# Mutating a minibinder against a helicase-associated domain-containing protein

The target is a helicase-associated domain-containing protein from unclassified Pseudofrankia, possibly just one domain of it.

Target sequence: MSAPPDPAAEAEAAEFERGLHAIRVHAAGHGTTEVPHGYVDESGFPLAVWVAVQREAHLEQRLGDARRAALVRLPGWRWLWRLSARLDRCDLLRPHSELENDSSQAR

Starting binder sequence: SRRKLELYRLMTEILDAFESGDEEAAKRALEELIRRAPEKFRDRLRSFYEKLKRSEGRISRKDAEEMVELFNEILA

Backbone model:
């Protein structure tokens, strides 16, 4: 072996594998990798935090290719938080047809 | 030279502007995103910008969902 195994690197890899296992279990039970804010799974694993850490690492170009590949294979995995509930709360602009009712009256 | 984190911040500004109904903030952030995004995504981003302009700053939920999917593609 050209260099001895680094115990810190091995511990970090084990932590990633625990999270990857946890998100796989979650997806199998729920049909999605979407995780509520603050979610901790049944085993006490802080899954929402772990997911956020992986996304941040990717955005900062610190996530290795193997880890990136493992995450994108998960059902429904997204780098930008999927925001169905957030879009429901958006003050999206009204369709143009609604504006025509307002303009039909002089003044 | 383009960093995914900077593009992500602009995307967040656009979503924040939609949540607050601030059309001008949405337009400004989208213009900047168009300038900084990889060239291959610029035409699709311009299409959303033009939709925002044509609808007097109003877009449908479907258009917003398509924009977010494009954002995810850019960040992939």

Every structure and binding outcome here is a computed prediction, not a laboratory measurement.

## Candidate 1: E19F

Could E19F give the binder a tighter hold on the target?

Prediction: No, a looser hold. In the starting design, binder E19 in helix 1 forms a salt bridge with target R86 and also touches C90. Phenylalanine has no charge to offer that arginine, which probably explains why the candidate cannot be placed reliably on the target. The starting design remains the running best.

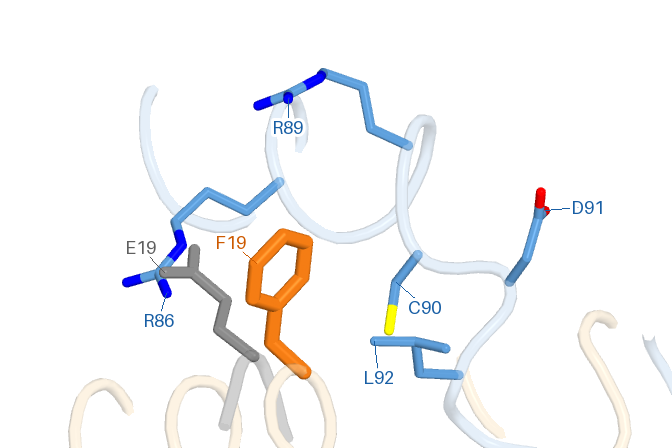
E19F near target R86 and C90, with the old side chain gray, the new one orange and target residues blue. Only one of the repeated predictions is pictured each time, with dashes for its possible hydrogen bonds; the text counts only contacts that most of the models share.

## Candidate 2: F18L

For the F18L candidate, in which direction does binding change?

Prediction: Upward; binding improves. Binder F18 in helix 1 rests against target C90 and L92 and makes a backbone hydrogen bond with D91. Leucine keeps only the L92 contact, which binder R58 now shares. The smaller side chain may fit more comfortably, but the contacts do not clearly explain the gain. F18L is carried forward.

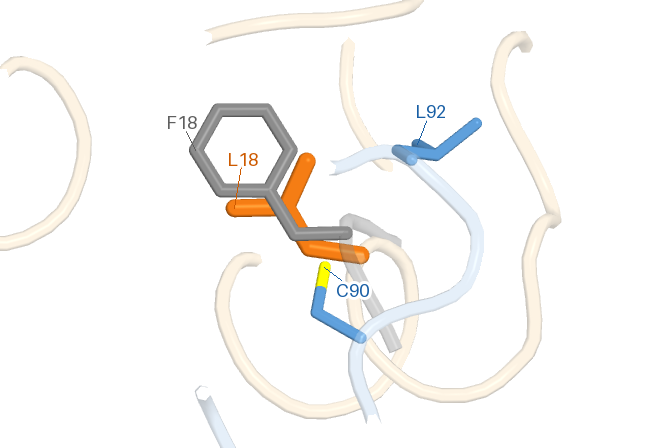
F18L beside target C90 and L92.

## Candidate 3: L5R

Does L5R give this binder better affinity than the running best has?

Prediction: No, poorer affinity. Binder L5 in helix 1 nestles against target L59, and their backbones share a hydrogen bond. Arginine gives up both interactions for salt bridges with target E56 and E60. Water competes strongly for exposed charges, so these pairs may not repay the lost hydrophobic contact. The mutation is dropped.

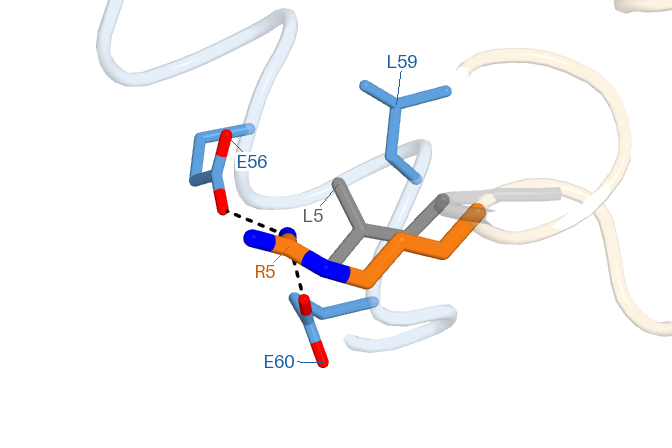
L5R with target E56, L59 and E60.

## Candidate 4: E19L

What's the verdict on E19L?

Prediction: Strongly unfavorable, with much weaker binding. In the running best, binder E19 pairs with target R86 and R89. Leucine is similar in size but uncharged, and no dependable binding arrangement emerges. Taken with E19F, this suggests that the site needs the negative charge. E19 stays.

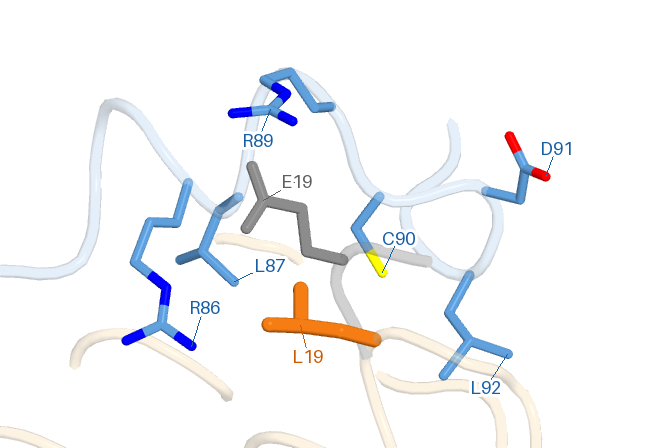
E19L near target R86, R89 and C90.

## Candidate 5: D16E and A17P

Assuming the D16E/A17P candidate were built, would it beat the running best at binding?

Prediction: Probably not; it would fall far short. In helix 1, binder D16 forms a salt bridge with target R86, while A17 only grazes target L92. The candidate's position on the target is uncertain. Glutamate preserves the charge, whereas proline tends to break helices and is the likelier culprit, though neither is tested alone. Both are discarded.

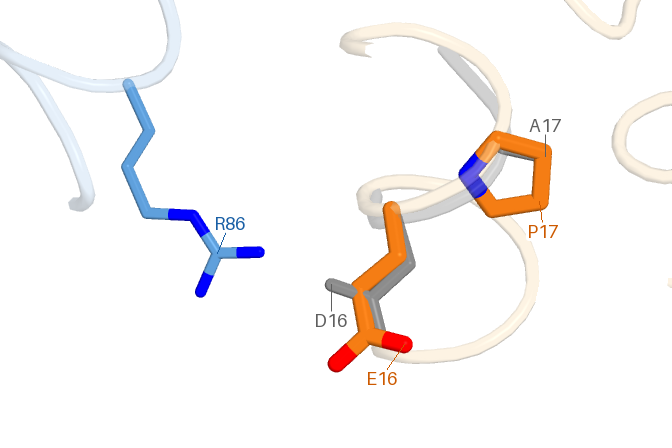
D16E and A17P near target R86, with the candidate laid onto the earlier design's pose.

## Candidate 6: L15N

Is L15N harmful or helpful to the complex?

Prediction: Very harmful. Binder L15 in helix 1 lies against target L83, and with asparagine there the complex has no trustworthy geometry. A short polar amide is presumably a poor partner for that hydrophobic surface, and it also supports a helix less well. The running best is unchanged.

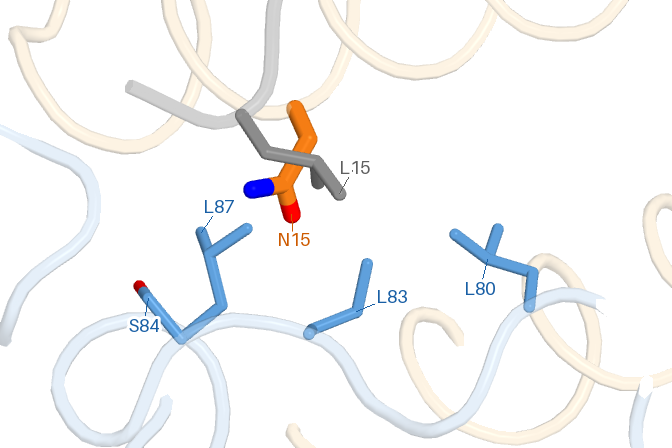
L15N among target L80, L83 and L87.

## Candidate 7: L5R and V68Y

Could L5R with V68Y tighten the binder's hold?

Prediction: No, the hold stays similar. Binder R5 again trades target L59 for salt bridges with E56 and E60. In helix 4, binder V68 only brushes target R78, but tyrosine spreads across R78, L80 and L83 and hydrogen-bonds to the L80 backbone as the binder shifts. Since L5R alone is predicted to weaken binding, V68Y appears to offset it. The pair is not kept.

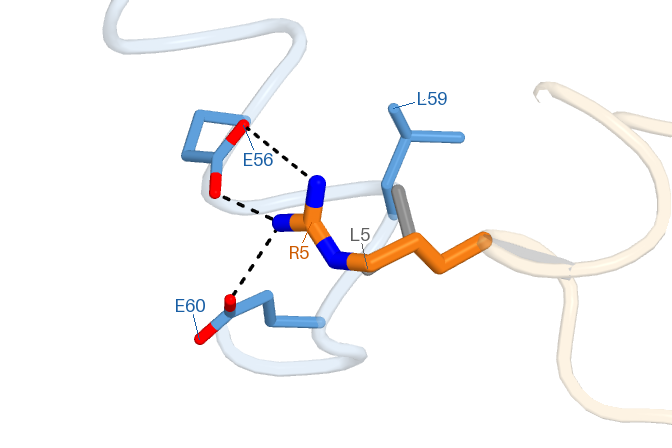
L5R near target E56, L59 and E60, with the old binder laid onto the new pose.

## Candidate 8: I59P and R61F

Which way does binding move with I59P and R61F?

Prediction: Downward; binding deteriorates. Binder I59, in the loop before helix 4, makes a backbone hydrogen bond with target L92. Proline, which lacks a backbone NH, makes no lasting contact. Binder R61 in helix 4 loses its salt bridge with target D88, and phenylalanine instead leans on the acidic D88 and D91. Either change could be responsible, and neither is retained.

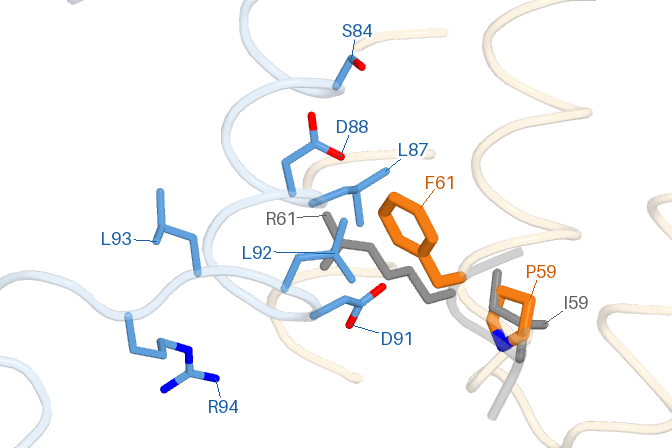
I59P and R61F near target D88, D91 and L92.

## Candidate 9: D16M, E19Q and A64Y

Do D16M, E19Q and A64Y give better affinity than the running best has?

Prediction: No, far poorer affinity. The candidate finds no convincing place on the target. D16M and E19Q remove the binder charges that pair with target R86 and R89. A64Y puts a large ring in helix 4 where alanine lightly touches target L87 and L93. Lost charge fits the earlier results at position 19, but crowding could contribute. All three are set aside.

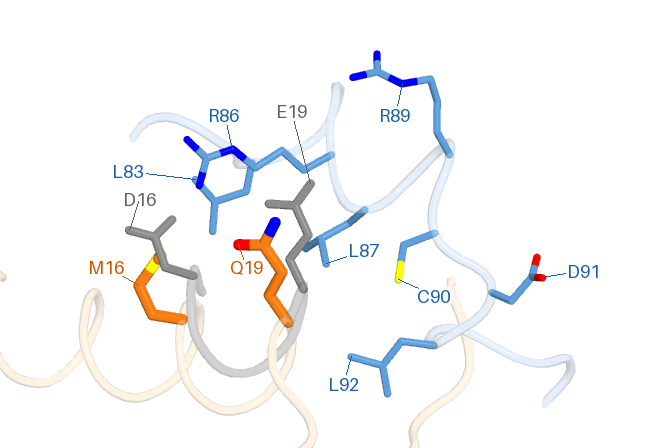
D16M and E19Q near target R86 and R89.

## Candidate 10: S1Q and N72E

What's the verdict on S1Q with N72E?

Prediction: Favorable; binding improves. At the binder's N-terminus, Q1 loses the backbone hydrogen bond that S1 makes to target Q61. In helix 4, binder E72 keeps asparagine's hydrogen bonds to the backbone of target W79 and L80, and now rests against R78 and W79 instead of R78 and L80. A negative charge may suit the neighborhood of R78, but the binder also shifts, and neither mutation is isolated. Both join the running best.

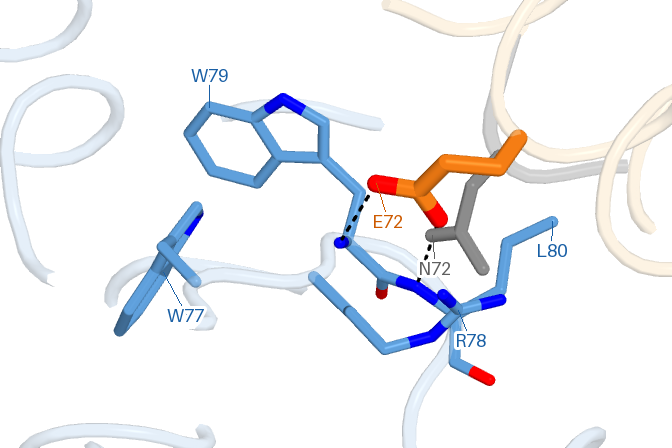
N72E beside target R78, W79 and L80.

## Candidate 11: K4L, L15F and V68Y

If built, would the K4L/L15F/V68Y candidate outbind the running best?

Prediction: Most likely, yes. In helix 1, binder L4 keeps lysine's contacts with target H58 and L59 but releases Q61. Binder F15 stays on target L83 and exchanges R86 for W81. Binder Y68 leaves valine's partner, target L87, to cover R78, L80, W81 and L83, with a hydrogen bond to the W81 backbone.

Binder Y8 and T12 also engage target W81 now. Enclosing this tryptophan plausibly drives the gain, although the credit cannot be divided among the mutations. All three are carried forward.

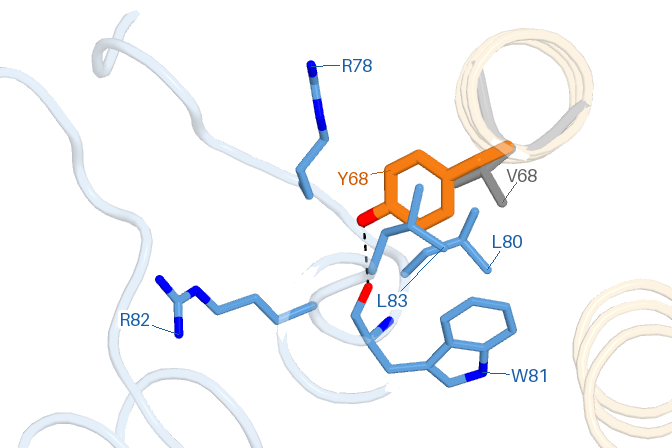
V68Y with target R78, L80, W81 and L83, with the old binder laid onto the new pose.

## Candidate 12: T12R, A29I and Y68E

Are T12R, A29I and Y68E together harmful or helpful to the complex?

Prediction: Harmful. Binder T12 in helix 1 hydrogen-bonds to target W81, whereas arginine merely skims L83. Binder position 29, in helix 2, stays clear of the target with either residue. Binder E68 abandons target R78, L80 and W81 for contact with R82 and L83 and hydrogen bonds to L83 and S84. Binder F15 loses W81 too, so the breakup of that cluster is a likely cause. None is adopted.

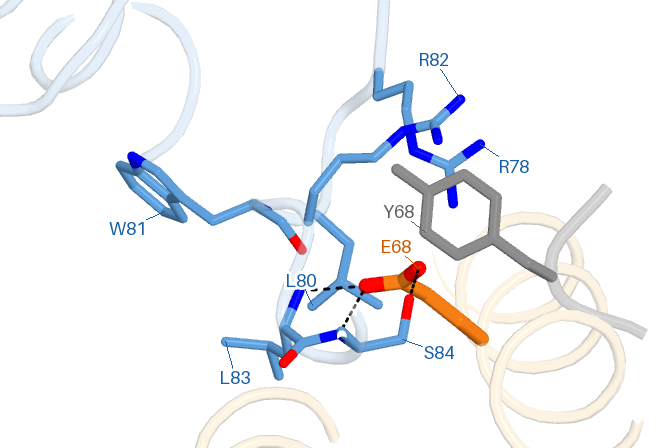
Y68E among target W81, R82, L83 and S84.

## Candidate 13: L4T, F15H and L18A

Could L4T, F15H and L18A give the binder a firmer hold?

Prediction: No, a much looser hold, with no reliable placement on the target. Binder L4 normally touches target H58 and L59, and F15 touches W81 and L83, while L18 has no persistent partner at this stage. Each mutation makes helix 1 less hydrophobic. The polar histidine recalls L15N, but the blame may be shared. The running best stands.

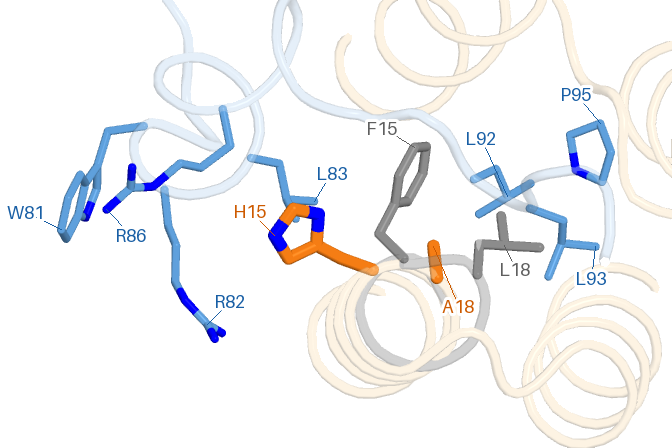
F15H and L18A near target W81, L83 and L92.

## Candidate 14: S60Y and R61T

In which direction do S60Y and R61T move binding?

Prediction: Upward; binding improves. Binder S60, in the loop, has no regular target partner, but tyrosine lies along target L93, R94 and P95. Binder T61 keeps arginine's contact with target L87, adds L92 and makes a backbone hydrogen bond with L93. Binder L18 also engages target C90 and D91. Together the mutations seem to secure this stretch of the target, and both are carried forward.

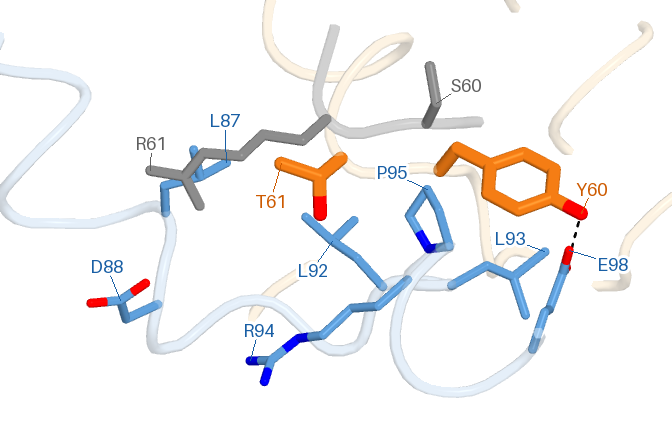
S60Y and R61T with target L87, L92, L93, R94 and P95.

## Candidate 15: Y8Q and D16Y

Do Y8Q and D16Y raise affinity above that of the running best?

Prediction: No, far poorer affinity. Binder Y8 in helix 1 spans target L59, L80 and W81, while glutamine reaches only L59. Binder T12 and F15 lose W81 as well. D16Y removes a salt bridge with target R86 and supplies no stable contact in return. Either loss could account for the decline, and both mutations are dropped.

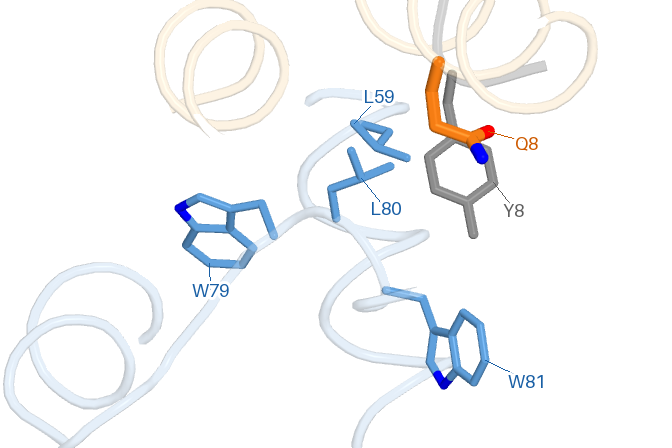
Y8Q near target L59, L80 and W81.

## Candidate 16: Y68V

What's the verdict on Y68V?

Prediction: Strongly unfavorable, with much weaker binding. Returning to valine costs the binder the tyrosine's contacts with target R78, L80, W81 and L83, including the hydrogen bond, and leaves this position touching only S84. Binder Y8, T12 and F15 all lose W81. This single mutation isolates Y68 and suggests that its ring holds the cluster together. Y68 stays.

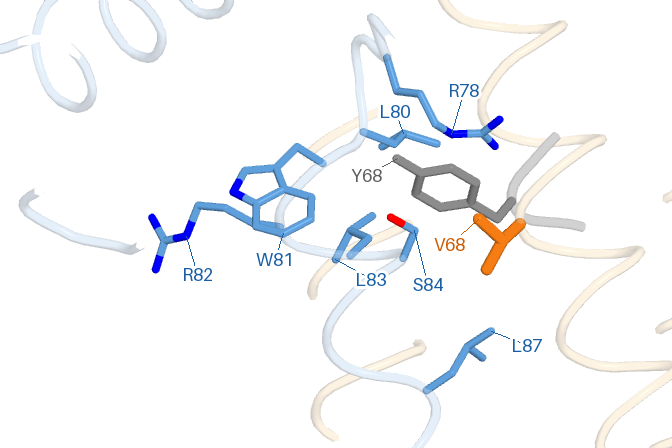
Y68V among target L80, W81, L83 and S84.

## The overall best design

Candidate 14 is the overall best, carrying S1Q, K4L, L15F, F18L, S60Y, R61T, V68Y and N72E. It is predicted to bind far better than the starting design, and its interface is modelled with confidence.

Final binder sequence: QRRLLELYRLMTEIFDALESGDEEAAKRALEELIRRAPEKFRDRLRSFYEKLKRSEGRIYTKDAEEMYELFEEILA

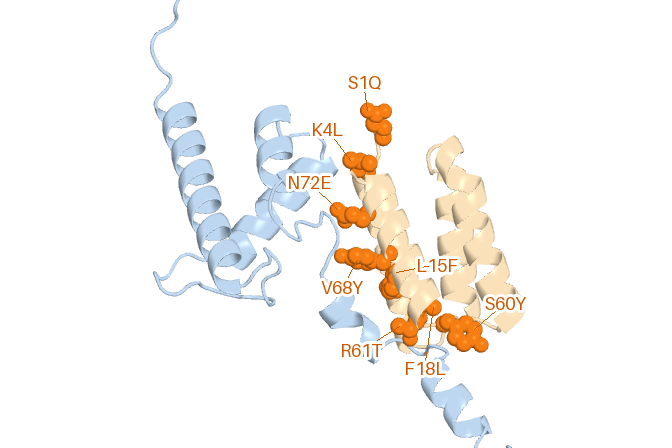
The whole final complex, with the target pale blue, the binder pale orange and side chains that differ from the start as orange spheres.

## What this target wants from a binder

The predictions favor an aromatic cluster around target L80, W81 and L83. Tyrosine at binder position 68 has the clearest support, accompanied by Y8, a large hydrophobic residue at 15 and the small hydrogen-bonding T12.

They also favor acidic side chains facing the target's arginines, especially binder E19 for R86 and R89. Binder D16 pairs with target R86 too, though it is never changed alone, and binder E69 and E72 meet target R78.

Around these, the preferred design sets binder L4, L5 and L75 against target L59, and L18 against target C90. Binder Y60 and T61 follow target L92 to P95, supported by backbone hydrogen bonds.

The predictions argue against removing the charge at binder position 19, making 15 polar, shrinking 68 or trading L5's hydrophobic contact for salt bridges. Prolines at 17 and 59 also look risky, although each appears only alongside another mutation.